The target is the Mce-associated membrane protein of Actinomyces oris.

Target sequence: MASIPKDLDAEQSQVIKAYVDYDRATWDAYRDMNGTTAVESVTTGDQYQAFKKVYDERAAAGQHVEGEASTAITSVQINPDRYSSTVTVCADETKVRLISQDGAQVPSDDLGHKISLAVSLIKNDQGWVVNYSSVESVDQC

Starting nanobody (VHH), numbered sequentially along the chain: QVQLVESGGGLVQAGGSLRLSCAASGSMYRMIRMGWYRQAPGKQRELVAAIKFNGKIEYADSVKGRFTLSRDNAKNTVYLQMNSLKPEDTAVYYCNVRSGVDYWGQGTQVTVSS

In silico complex, binder last:
Amino acid sequence: MASIPKDLDAEQSQVIKAYVDYDRATWDAYRDMNGTTAVESVTTGDQYQAFKKVYDERAAAGQHVEGEASTAITSVQINPDRYSSTVTVCADETKVRLISQDGAQVPSDDLGHKISLAVSLIKNDQGWVVNYSSVESVDQC
Amino acid sequence: QVQLVESGGGLVQAGGSLRLSCAASGSMYRMIRMGWYRQAPGKQRELVAAIKFNGKIEYADSVKGRFTLSRDNAKNTVYLQMNSLKPEDTAVYYCNVRSGVDYWGQGTQVTVSS
């Protein structure tokens, strides 16, 4: 993470950790292309399936990700119900590339941008997991 | 499950207008682009109009000035207003969403009679 908010309480810190674990697991999966099990435990089933669809398409094409995103967490907010939360981030993915089996860069509208995300998390019996993420802007953060 | 719900196709006389809509729902990894493609019999599927999340809109040269794409961000819905329709616009029109992968609607037929 390039930055996180200051003055977090204990619950907010757990939410931030859950997002950091999700972010690392998803990028590692796309870089390594050695399976998706680590992502399954950090997200809900529907969000996992959305992630896996992209993973499977890249795997079928023999593609992988290279480079690293520089992500700033800009806010964290626990919702009044205490079992859902929102994290906002600015992900600088301008150094991230999609690479073909022969080592050439593949054009991709999905990578190589700065992306603002609103990320929804839910708390289950095992802790916080990512429930849903939504793109708020492209190349504006 | 991603679902794309298309509506608004039909039969219209040349010079007429139609408005297509497409609403996207379901969990998507990163939706960054929505729009419309079309395919006439015996031809390849071609872009008609698409909007990126930064608001930039791309149109095919053949529809510029006649078709207008708009988006309701709150509903993840795009609308294609098609004016001054020509027989050459006859095709199946497909909603497309780009979200790490391409999602496609079932298609809606637009038929422009002379």

All structures and binding outcomes described here come from computational prediction, not measurement.

The first design carries p.Phe53Val, and the predicted call is enhanced binding. In CDR2, Phe53 lies against target Val135 and Glu136; valine keeps both contacts and adds Ser137. The compact, branched side chain may fit this strand surface better than a ring. This design becomes the current lead.

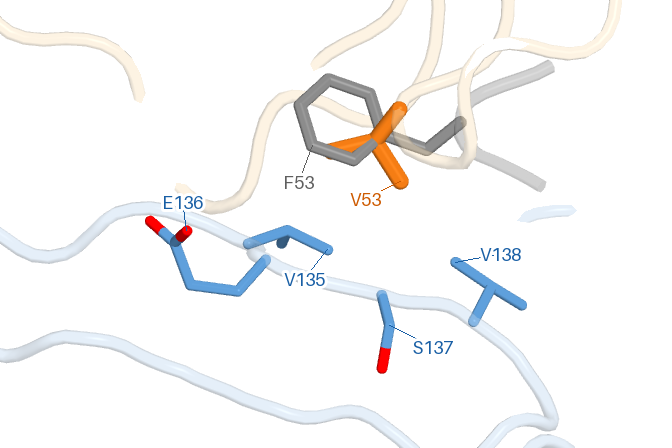
p.Phe53Val beside target Val135, Glu136 and Ser137, with the old side chain gray, the new one orange and target residues blue. Dashes in these pictures mark polar contacts in a single prediction; some don't hold up in repeat predictions, and the text doesn't count them.

The p.Ile32Phe + p.Val53Phe variant is predicted to bind less strongly than the current lead. In CDR1, Phe32 keeps target Asp110 but trades Asp109 and Val135 for Ile115 and Val138, while the restored Phe53 gives up target Ser137. Since the pair undoes the previous gain, Phe32 cannot be judged separately.

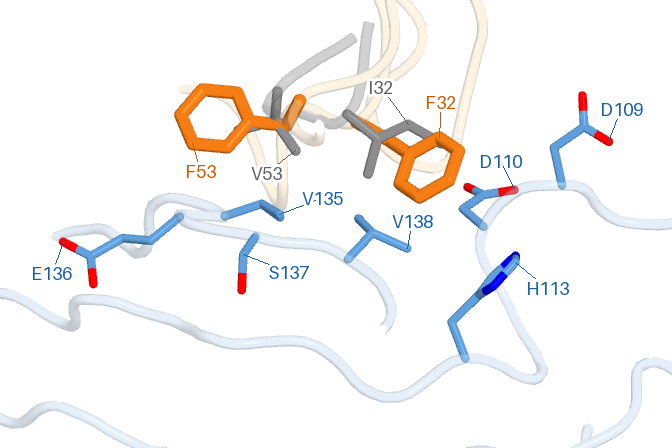
p.Ile32Phe + p.Val53Phe near target Asp109, Asp110 and Val135 to Val138.

The combination p.Tyr29Phe + p.Val53Phe is predicted to weaken binding greatly. In the current lead, CDR1 Tyr29 rests on a largely hydrophobic helical patch of target Tyr30, Ala50, Phe51 and Val54. The variant removes its hydroxyl and again reverts binder position 53. It cannot be placed reliably on the target, so contacts offer no explanation.

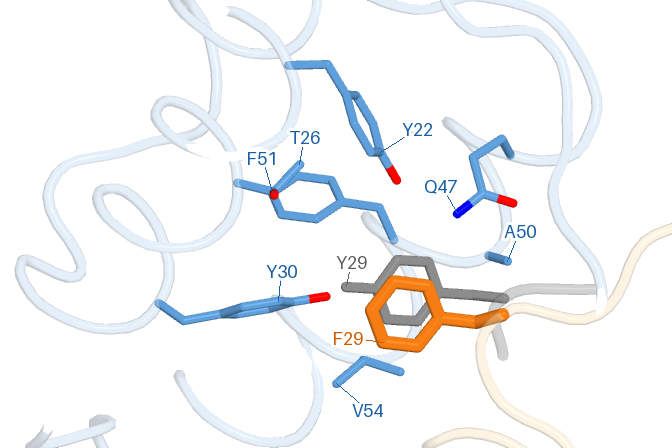
p.Tyr29Phe among target Tyr30, Ala50, Phe51 and Val54.

In the p.Ser27Gly variant, modelled recognition of the target is poorer. CDR1 Ser27 sits against target Asp46, whereas glycine only grazes Ala50 and Tyr132, and binder Val53 also loses target Ser137. Removing the small polar side chain may cost both a contact and some loop rigidity.

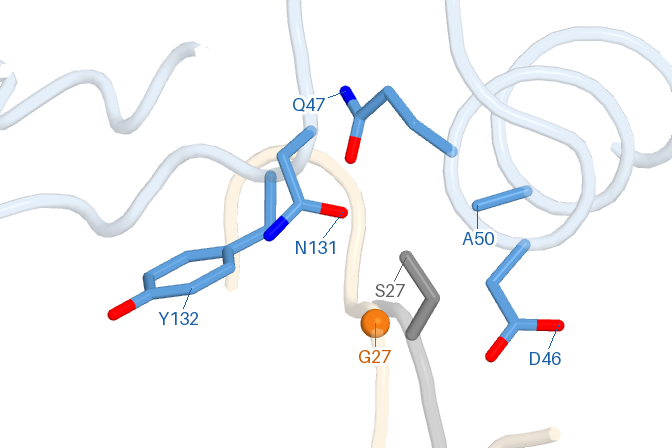
p.Ser27Gly near target Asp46, Ala50 and Tyr132.

With p.Arg98Tyr present, the binder's hold on the target is expected to stay about the same. CDR3 Arg98 forms a salt bridge with target loop residue Asp110; tyrosine instead leans on Asp109, which binder Ile32 no longer touches. Binder Arg30 takes up a bridge to Asp110, plausibly compensating. The mutation is not carried forward.

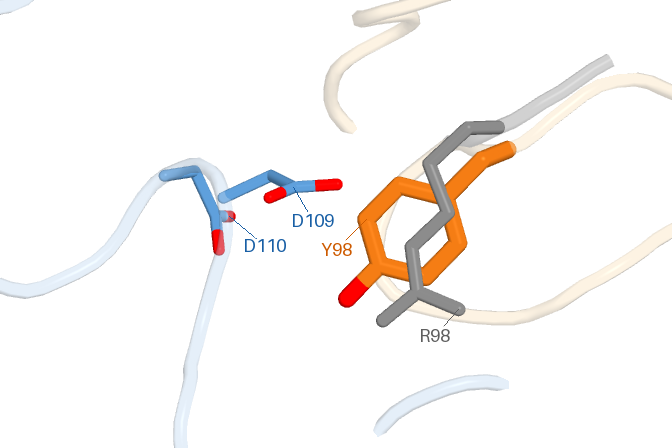
p.Arg98Tyr beside target Asp109 and Asp110.

For p.Met28Val + p.Ser99Tyr, the predicted call is reduced binding. CDR1 Met28 brushes target Ala50 and Ser133, but valine makes no persistent contact. In CDR3, Tyr99 settles against target Asp110, which serine only skims, along with Val54. Binder Arg33 switches its salt bridge from target Asp109 to Asp110, and binder Ile32 leaves both aspartates. New contacts from binder Arg30 to target Leu117 and Ile32 to target Val138 apparently fail to compensate, though neither mutation can be singled out.

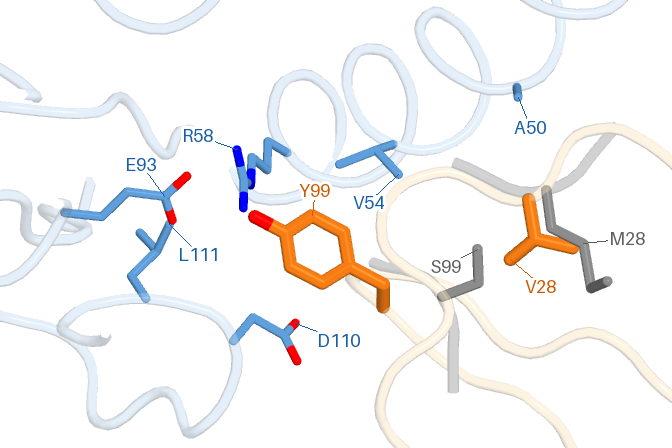
p.Met28Val + p.Ser99Tyr near target Ala50, Val54 and Asp110.

The p.Arg30Ile + p.Asn54Asp variant is expected to bind much less strongly. In the current lead, CDR1 Arg30 pairs with target Glu93 and lies on Val135, while CDR2 Asn54 just reaches target Gln140. No dependable complex emerges for the variant. Removing a positive charge and adding a negative one may both be unfavorable near this acidic surface.

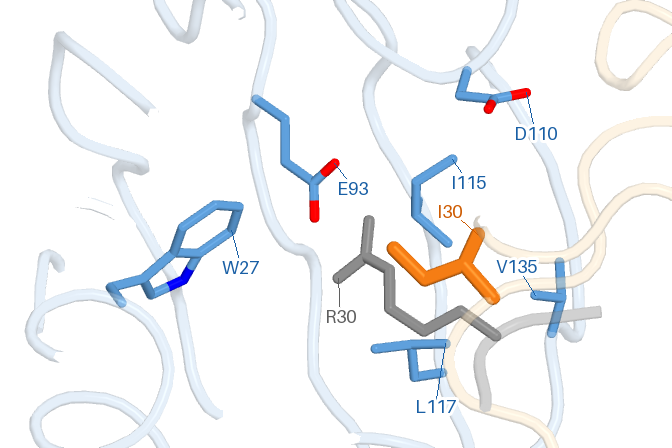
p.Arg30Ile near target Glu93, Asp110, Leu117 and Val135.

The mutation p.Met28Phe is predicted to strengthen binding. Like methionine, phenylalanine lightly touches target Ala50 and Ser133, and it also grazes Gln47. These faint contacts explain little; the ring may instead help shape CDR1. This design becomes the current lead, retaining Val53.

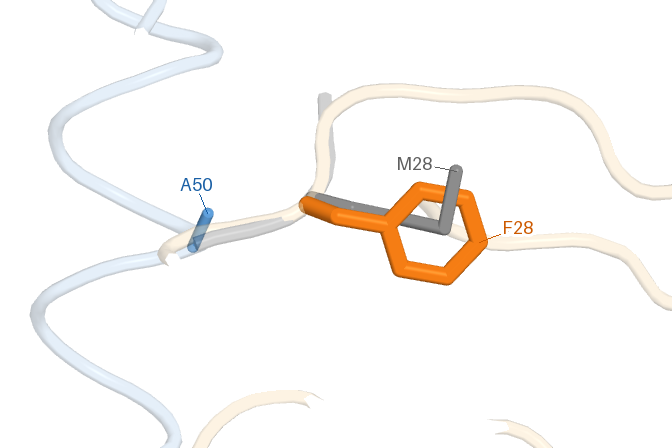
p.Met28Phe beside target Ala50.

In the p.Tyr29Phe + p.Gly100Phe variant, computed recognition is far poorer. In the current lead, Tyr29 occupies the helical patch and makes a backbone hydrogen bond to target Ser133, while the backbone of CDR3 Gly100 bonds to target Asp110. The variant has no trustworthy placement. A ring replacing glycine could crowd that close approach, but Phe29 is common to this design and the earlier one carrying it, and remains equally suspect.

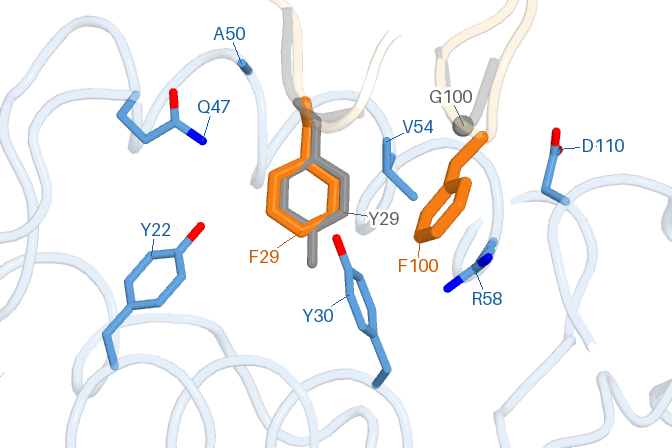
p.Tyr29Phe + p.Gly100Phe near target Tyr30, Ala50, Val54 and Asp110.

With p.Tyr29Met in place, the binder's predicted hold is essentially unchanged. Methionine loses target Tyr30 but keeps Ala50, Phe51, Val54 and the backbone bond to Ser133. Binder Arg33 and Arg98 lose their salt bridges, while binder Arg30 gains one to target Asp110. A flexible hydrophobic chain thus seems adequate, with neither ring nor hydroxyl strictly required. The current lead keeps Tyr29.

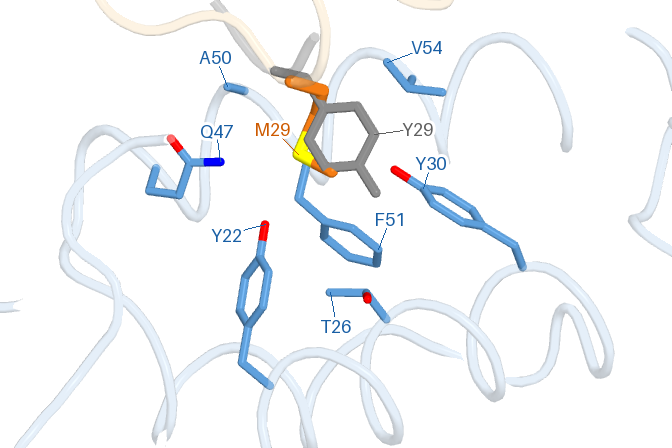
p.Tyr29Met among target Tyr30, Ala50, Phe51 and Val54.

For p.Tyr29Ile, the predicted call is weaker binding. Isoleucine retains target Ala50, Phe51 and the Ser133 bond but misses both Tyr30 and Val54. Packing of binder Arg30 on target Val135, and of binder Arg98 on target Asp110, also lapses. The shorter, branched chain probably covers too little of the patch.

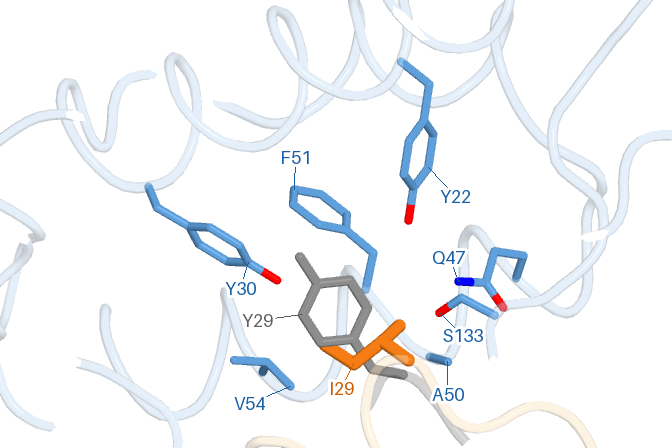
p.Tyr29Ile near target Tyr30, Ala50, Phe51, Val54 and Ser133.

The p.Arg33Leu variant is predicted to bind about as strongly as the current lead. At this CDR1 position, a salt bridge to target Asp109 gives way to simple packing, and binder Ile32 loses both target aspartates. Binder Met31 gains target Asp110, while binder Arg30 gains target Leu117 and exchanges packing on Val135 for a hydrogen bond between backbones. These gains may offset the losses; the mutation is not retained.

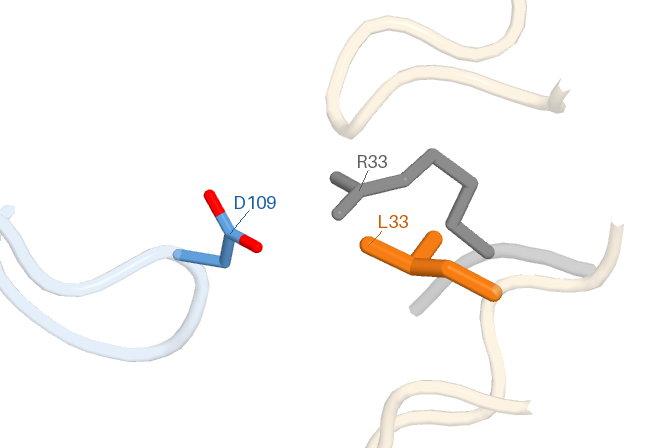
p.Arg33Leu beside target Asp109.

The mutation p.Phe28Trp is predicted to leave binding about unchanged. Tryptophan makes the same glancing contacts with target Gln47, Ala50 and Ser133, suggesting that a larger ring fits but adds nothing. Phe28 stays.

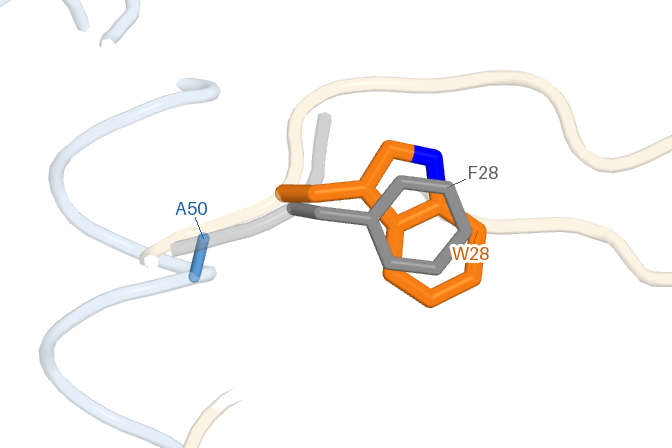
p.Phe28Trp beside target Ala50.

In the p.Lys56Asp + p.Glu58Lys variant, modelled recognition is better. Neither CDR2 position contacts the target consistently, before or after, so contacts do not explain the gain. The swap preserves net charge and might act through loop conformation or longer-range electrostatics. Both mutations enter the current lead.

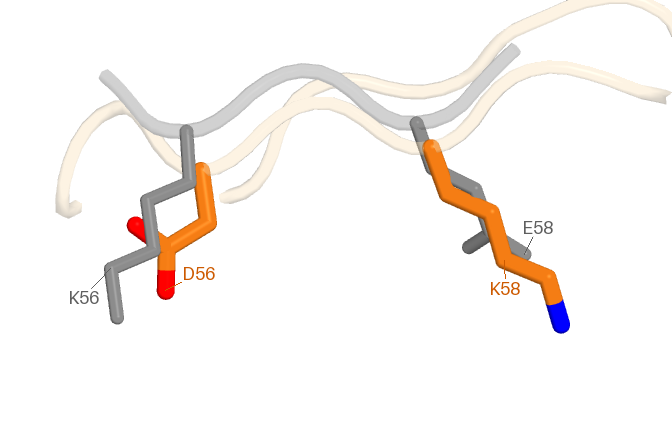
p.Lys56Asp + p.Glu58Lys, with no target residue close enough to be drawn.

Given p.Arg33Ser + p.Ser99Arg, the binder's hold is expected to loosen sharply. The pair removes the bridge from binder Arg33 to target Asp109 and puts a long cation where binder Ser99 skims target Val54 and Asp110. No reliable binding arrangement is found. Since Leu33 is tolerated, the missing bridge alone is an unlikely cause; the small size of Ser33 or the bulk of Arg99 could matter.

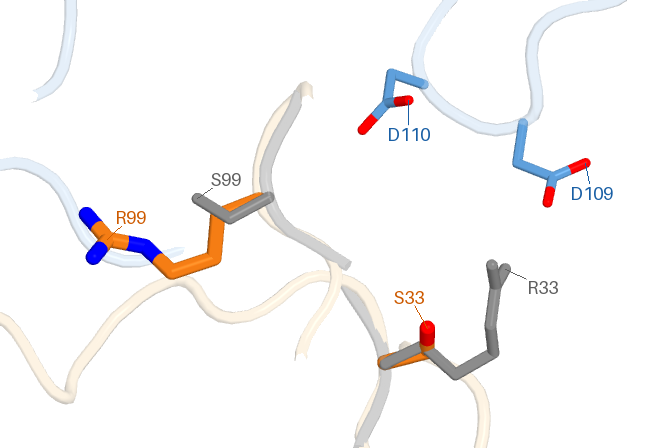
p.Arg33Ser + p.Ser99Arg near target Asp109 and Asp110, with the variant laid onto the earlier design's pose.

For p.Ser27Arg + p.Val101Pro, the predicted call is greatly reduced binding. Arg27 turns the contact with target Asp46 into a salt bridge and adds Tyr132. In CDR3, Val101 lies along target helix residues Lys53, Val54 and Glu57, whereas proline touches only Ala50 and Lys53. The binder shifts: its Tyr29 trades target Tyr30 for Gln47, its Ile32 loses target Val135, and its Gly100 loses the bond to target Asp110. Proline may distort CDR3, although arginine could also drive the shift.

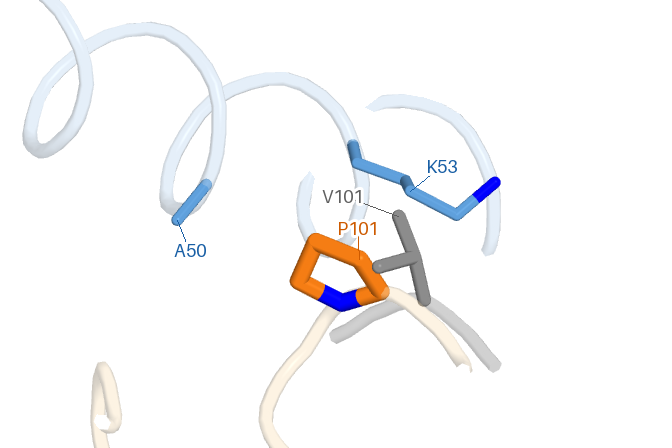
p.Val101Pro near target Ala50 and Lys53, with the old binder laid onto the new pose.

The best design overall carries p.Met28Phe + p.Phe53Val + p.Lys56Asp + p.Glu58Lys. It is predicted to bind far better than the starting nanobody, with moderate confidence in the modelled interface.

Final sequence: QVQLVESGGGLVQAGGSLRLSCAASGSFYRMIRMGWYRQAPGKQRELVAAIKVNGDIKYADSVKGRFTLSRDNAKNTVYLQMNSLKPEDTAVYYCNVRSGVDYWGQGTQVTVSS

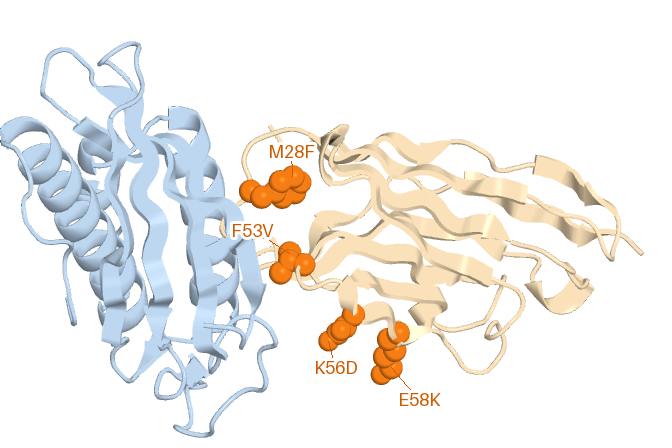
The final complex, with the target pale blue, the binder pale orange and side chains that differ from the start as orange spheres.

On the target's helical patch, the predictions favor a long hydrophobic side chain at binder position 29, tyrosine or methionine rather than isoleucine. They also favor an aromatic residue at binder position 28, serine over glycine at 27 and valine over phenylalanine at 53, beside the target strand. Binder Asp56 and Lys58 help as a pair without steady contact.

The target's acidic loops appear to suit arginine. Binder Arg30 pairs with target Glu93, while binder Arg33 and Arg98 pair with target Asp109 and Asp110, though either of the latter bridges can be spared when other contacts adjust. Binder Ile32 and Gly100 also meet the aspartate loop, and binder Val101 and Tyr103 rest on the helix around target Lys53. The predictions argue for caution with binder Phe29, Phe32 or Pro101, with loss of Arg30 and with bulky residues at 99 or 100, bearing in mind that each appears only alongside a second mutation.